A binder for this site on the YCII-related domain-containing protein from Verrucomicrobiota bacterium had a mixed surface to satisfy. Helices presented acidic side chains beside aromatic and aliphatic ones, while nearby loops exposed backbone groups. The chemical problem was to cover the greasy surface without leaving polar groups stripped of water and unpaired. All structures and binding effects here were computed rather than measured, and they could be mistaken.

Target sequence: MYVLRLVPRLYSDSNWTKEDETVLERHFARFQEATKSGQLILAGRTKEPGDKTFGIAIFEAPDETAARAFMQADPAVAGGLMTAELHPFAVALERKNP

Starting nanobody, 118 residues: QVQLVETGGGLVQAGGSLRLSCATSGFNVRISYGGWYRQAPGKERELVASIFAGISIEYADSVKGRFTISRDNAKNTISLEMNSLKPDDTAVYYCNIISYSNLGKQNWGQGTQVTVSS

Numbering runs sequentially along each chain, with no antibody scheme. In the starting model, the binder's CDR1 faced target W16, E21, L24 and E25, and its CDR2 lay against target F28 and Q32. CDR3 reached between the target's helices, strands and loops. Each candidate was compared with the parent, meaning the best design up to that point.

The L103->I candidate's predicted engagement with the target remained about steady. In CDR3, leucine had packed against target R45 and K47 and shared a backbone hydrogen bond with E48. Isoleucine, which branches closer to the backbone, touched target K47 and E48 but lost R45 and the hydrogen bond. Elsewhere, binder F52, A53 and I57 gained packing against target L24, E25 and F28, respectively. The gains and losses may have cancelled, and the parent was kept.

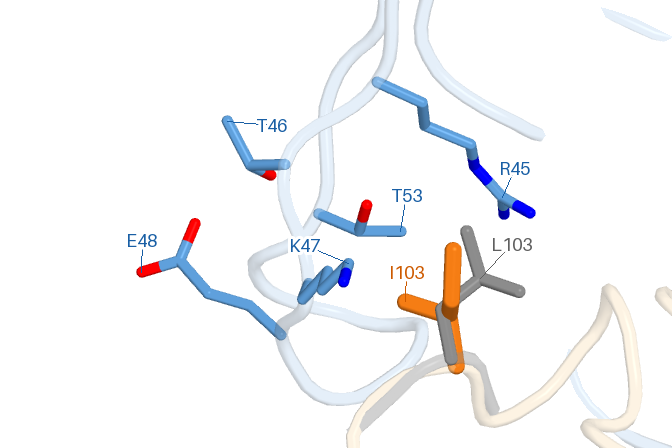
L103->I near target R45, K47 and E48, with the old side chain in gray, the new one in orange and target residues in blue. Dashes in these pictures mark polar contacts in a single prediction; some don't hold up in repeat predictions, and the text doesn't count them.

Following R30->N + S99->T, the binder was predicted to bind far more weakly. In CDR1, R30 had formed salt bridges with target E21 and E25 and a hydrogen bond to T22, while S99 in CDR3 had hydrogen-bonded to target D13. Asparagine lacks arginine's reach and charge, and threonine adds a methyl group beside the hydroxyl. Either could have mattered, but the candidate had no reliable modelled position on the target.

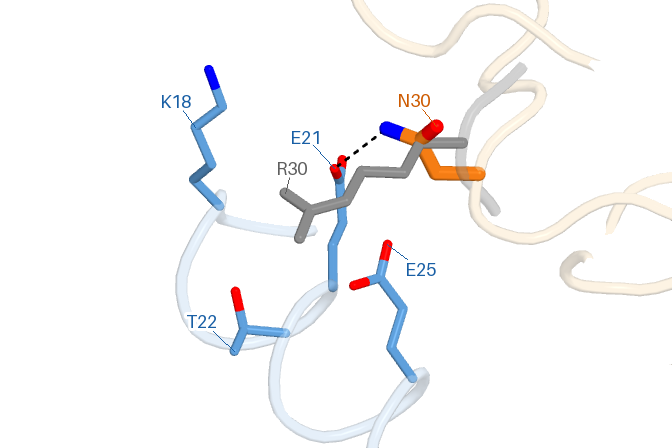
R30->N with target K18, E21, T22 and E25.

What Y100->R did was lower the predicted affinity sharply. This CDR3 tyrosine had nestled among target L6, W16, L24, R45 and M82, with its backbone hydrogen-bonded to R45. Arginine could not be placed with confidence. The likely reason was that a flexible cation suited this largely hydrophobic pocket poorly, especially with a target arginine already in its wall.

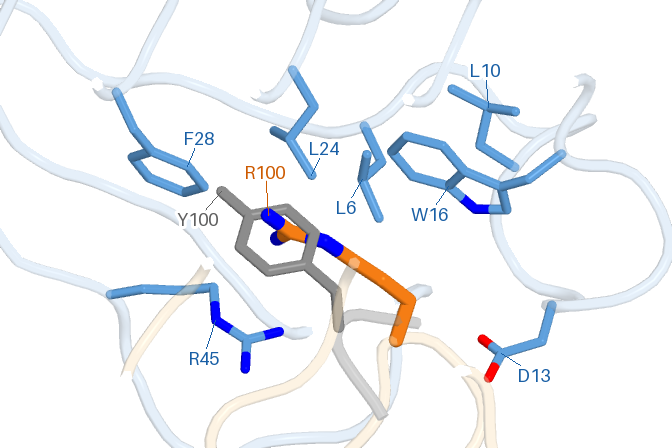
Y100->R with target L6, W16, L24, F28 and R45.

With F27->E + I31->L swapped into CDR1, the candidate ended up a much weaker binder in the prediction, with no dependable binding arrangement. Binder F27 had only grazed target D13, whereas I31 had packed against target W16, E21 and L24. Glutamate may have been repelled by the acidic surface or have unsettled the loop, and leucine's different branching may have spoiled the fit. The two effects could not be separated.

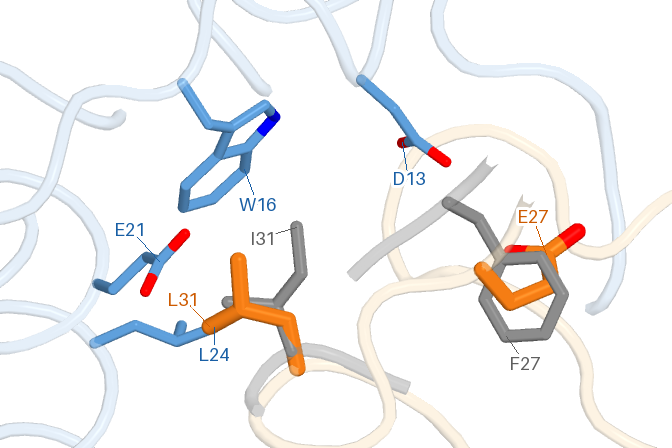
I31->L + F27->E with target D13, W16, E21 and L24.

R30->M was evaluated for its effect on binding, and the computed call was unfavorable. Methionine retains much of arginine's length but cannot form its salt bridges with target E21 and E25 or donate its hydrogen bond to T22. No convincing complex emerged. Because this replacement came alone, it suggested that the charged tip of binder R30 mattered beyond the packing of its stem.

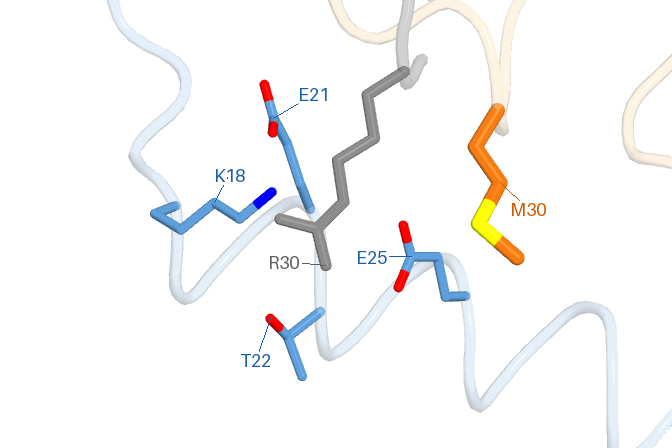
R30->M with target K18, E21, T22 and E25.

The binder was modified through F27->H + F52->Y, and its predicted affinity fell steeply. Histidine put a more polar ring at the edge of CDR1, near target D13. Tyrosine added a hydroxyl to the CDR2 ring that had rested on target F28. Both replacements looked conservative, yet the placement became uncertain, and the parent's contacts did not reveal which was responsible.

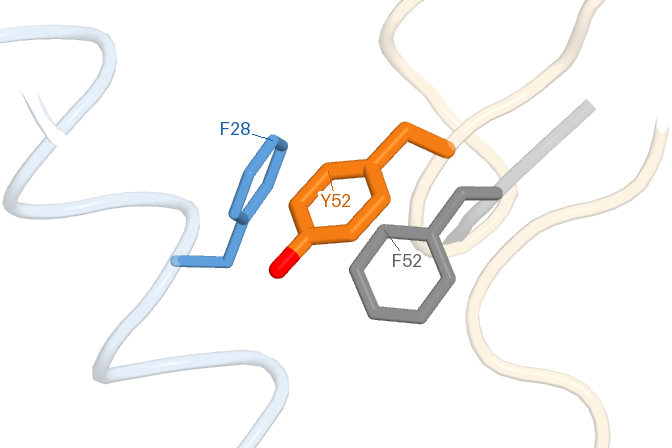
F52->Y beside target F28.

For I31->Q + Y100->R, modelled engagement faded greatly, leaving no trustworthy geometry. Binder I31 and Y100 had both covered target W16 and L24, so this candidate put polar groups on that hydrophobic patch from two sides. Since Y100->R had been very damaging alone, little could be inferred about the glutamine.

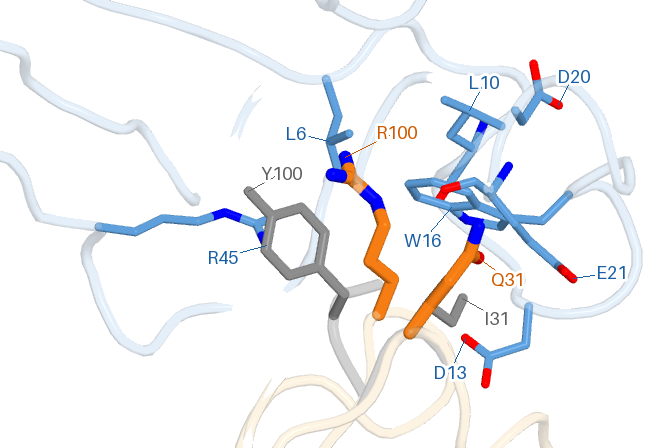
Y100->R + I31->Q, laid onto the parent's pose, with target L6, W16, E21 and R45.

After S56->D + G104->T, the binder was expected to bind about as strongly as before. In CDR2, S56 had made no lasting contact, and aspartate only brushed target Q32. In CDR3, threonine packed against target E48 and P49, which glycine had scarcely reached, but binder S101 lost its backbone hydrogen bond with target G50. This looked like an even trade at the rim, and the parent stayed.

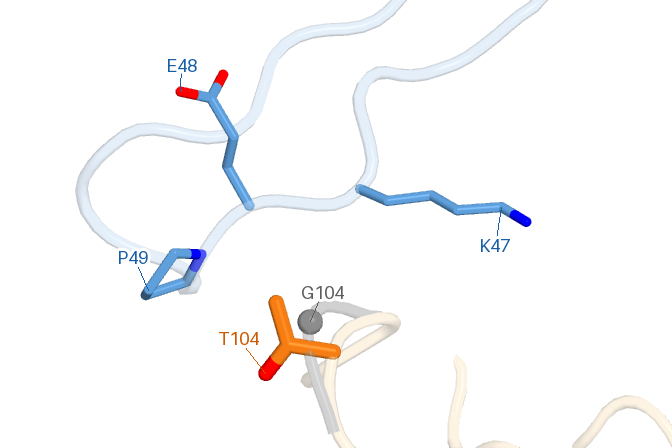
G104->T with target K47, E48 and P49.

The effect of F52->T + S99->Y was a large drop in predicted affinity. Threonine removed the binder ring that had met target F28, while tyrosine put a bulky ring where a small serine had bonded to target D13. A gap at one site and crowding at the other were both plausible, though the modelled complex was too uncertain to show either.

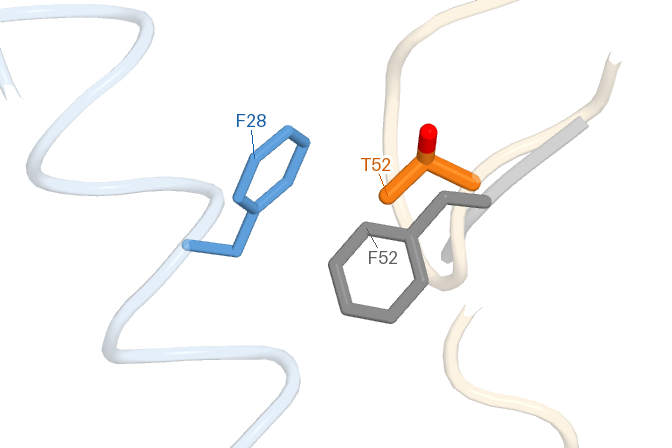
F52->T, laid onto the parent's pose, beside target F28.

Swapping in R30->T + Y100->R gave a far weaker predicted binder that found no clear seat on the target. It gave up both the salt bridges to target E21 and E25 and the ring in the pocket by target W16. The remaining arginine was evidently no substitute, a reminder that the location of a charge can matter more than the total.

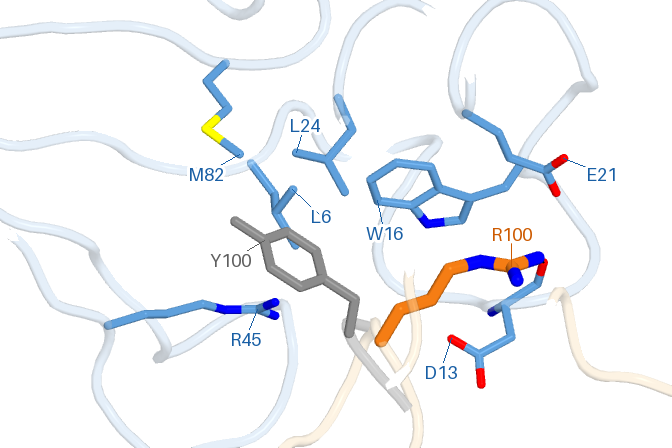
Y100->R with target L6, W16, L24, R45 and M82.

When I31->L + I55->P was assessed, the prediction was strongly unfavorable. Leucine again reshaped the side chain facing target W16 and L24, and proline constrained the CDR2 backbone where isoleucine had lain against target F28 and Q32. No reliable complex was obtained. Both candidates carrying L31 had fared badly, but each had a second replacement, so leucine remained only a suspect.

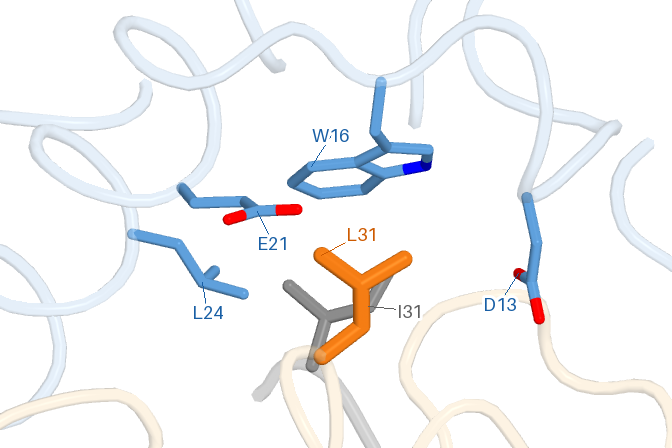
I31->L with target D13, W16, E21 and L24.

With the binder altered by F52->Y + Y100->W, computed affinity fell a long way, and its position on the target became doubtful. Tryptophan kept an aromatic ring at the pocket formed by target L6, W16, L24, R45 and M82, but may have been too broad for it. The tyrosine facing target F28 had also appeared in an earlier weak candidate, so pocket size was only one possible explanation.

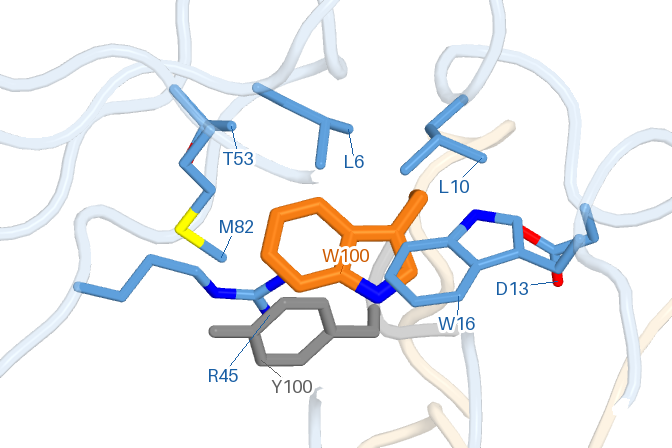
Y100->W with target L6, W16, R45 and M82.

The A53->I + L103->P candidate's predicted engagement intensified. In CDR2, alanine had reached only target F28, whereas isoleucine also covered L24 and E25. In CDR3, proline packed against target R45, K47, E48 and T53, although the backbone hydrogen bond with E48 was gone. Binder N28 also gained packing on target D13. Fuller coverage of the helix and a stiffer CDR3 could each have helped. Both replacements were carried forward in the new parent.

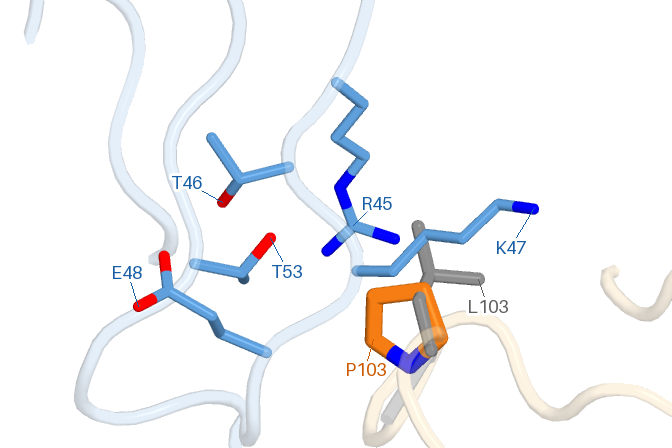
L103->P with target R45, K47, E48 and T53.

Following I31->T, predicted binding was about as strong as the parent's. Threonine still touched target E21 and L24 but no longer W16. Binder N28 lost its packing and backbone hydrogen bond with target D13, and binder S101 lost its packing on target S12. These losses apparently cost little, perhaps because threonine preserved isoleucine's branching next to the backbone, which leucine and glutamine lack. I31 was retained.

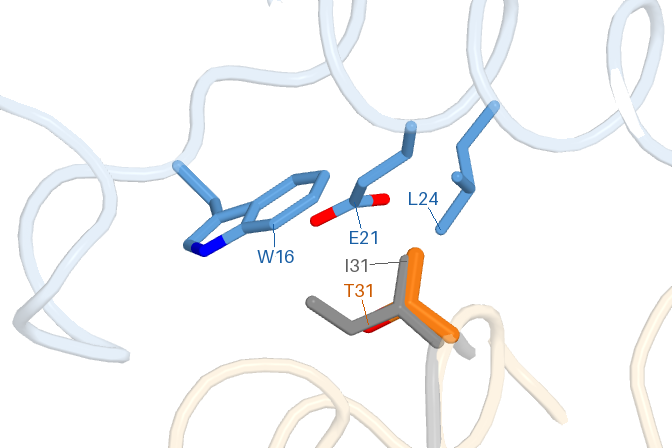
I31->T with target W16, E21 and L24.

What N28->R + Q106->E did was raise the predicted affinity. In CDR1, asparagine had hydrogen-bonded to target E21 and contacted D13. Arginine kept the backbone hydrogen bond to D13, formed a salt bridge with E21, packed against W16 and E21, and bonded to the target backbone at D13 and W16. Binder position 106 in CDR3 made no stable contact either way. The long cation on this acidic patch was the likelier cause, though it was not tested alone, and the pair joined the parent.

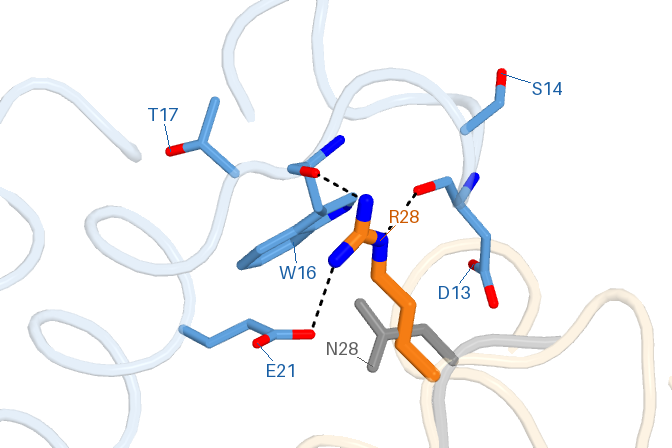
N28->R with target D13, W16 and E21.

With I55->K swapped in, the candidate ended up a stronger predicted binder and became the parent. In CDR2, isoleucine had packed against target F28 and Q32, but lysine held no consistent contact. The salt bridge from binder framework R71 to target E25 disappeared too, as did the hydrogen bond from binder S99 to target D13. The contacts did not explain the gain, although lysine might have suited a solvent-exposed edge near an acidic helix.

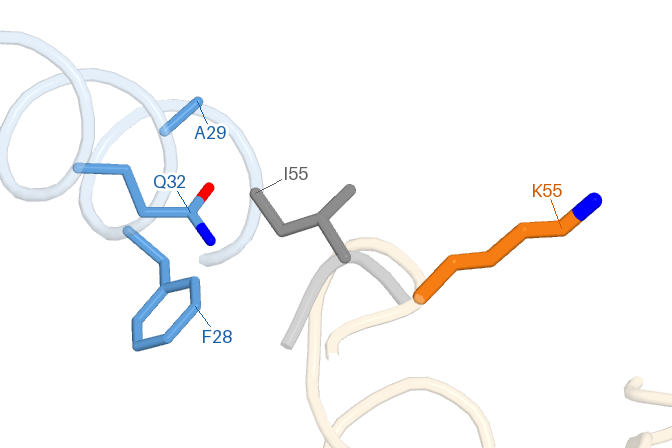
I55->K with target F28, A29 and Q32.

P103->N was evaluated next, and the predicted effect was unfavorable. In this parent, proline packed against target K47, E48 and T53. Asparagine kept K47 and hydrogen-bonded to the target backbone at T46 and E48. Further hydrogen bonds appeared from binder S99 and S101 to target D13, and from binder G104 to target E48. Such bonds must compete with water, and they may not have repaid the loss of nonpolar packing and rigidity. Proline stayed.

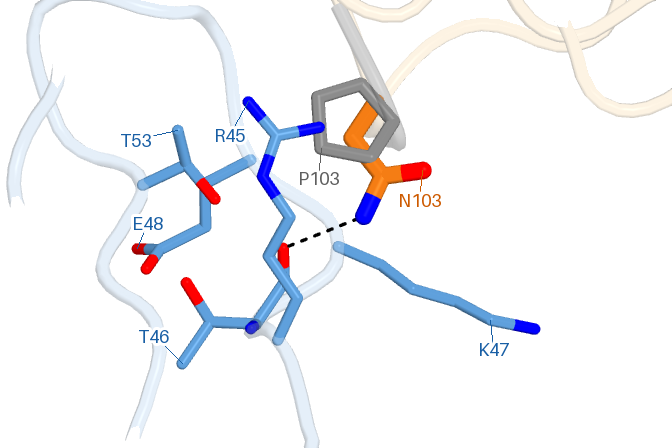
P103->N with target T46, K47, E48 and T53.

Through S99->N + S101->V, CDR3 was modified again, and predicted affinity fell sharply. Asparagine gained a hydrogen bond to target D13, which S99 now hardly touched. Valine packed against target Y11, S12, D13 and W16 and kept the backbone bond with G50, but lost serine's hydrogen bonds to D13, W16 and the L10 backbone. Binder R28 gained a salt bridge with target D13, and binder Y100 reached target F28. Covering polar groups with valine was the likeliest cost, though the asparagine could not be cleared, and neither replacement was kept.

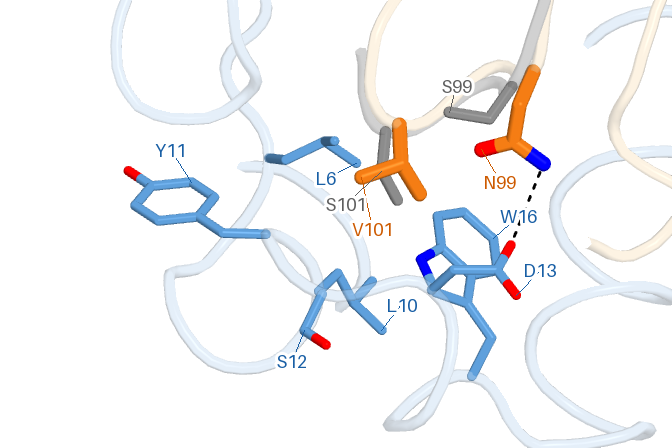
S101->V + S99->N with target L10, Y11, S12, D13 and W16.

The best design overall carried N28->R + A53->I + I55->K + L103->P + Q106->E. It was predicted to bind far better than the starting nanobody, with a confidently modelled interface.

Final sequence: QVQLVETGGGLVQAGGSLRLSCATSGFRVRISYGGWYRQAPGKERELVASIFIGKSIEYADSVKGRFTISRDNAKNTISLEMNSLKPDDTAVYYCNIISYSNPGKENWGQGTQVTVSS

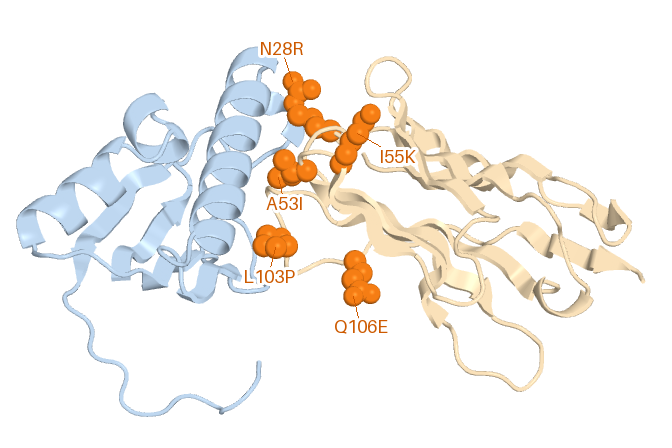
The whole final complex, with the target in pale blue, the binder in pale orange and the side chains that differ from the start as orange spheres.

For this target, the predictions favored a hydrophobic core bordered by well-placed polar groups. Binder Y100 filled the pocket of target L6, W16, L24, R45 and M82, and binder R30 paired with target E21 and E25, with R28 adding a long cation at E21. Binder S101 supplied a small hydroxyl among target L10, D13 and W16. Nonpolar F52 and I53 covered the helix around target F28, while P103 sat against the loop at target K47 and E48. Binder position 31 accepted isoleucine or threonine, and position 55 did better with lysine than with isoleucine.

The predictions argued most directly against arginine at binder position 100, loss of the charge at 30 and asparagine in place of proline at 103. Paired replacements gave less certain warnings against changing binder F27, F52, S99 or S101, putting leucine at 31 or proline at 55, and enlarging Y100 to tryptophan. Added contacts alone were a poor guide to which design the predictions would favor.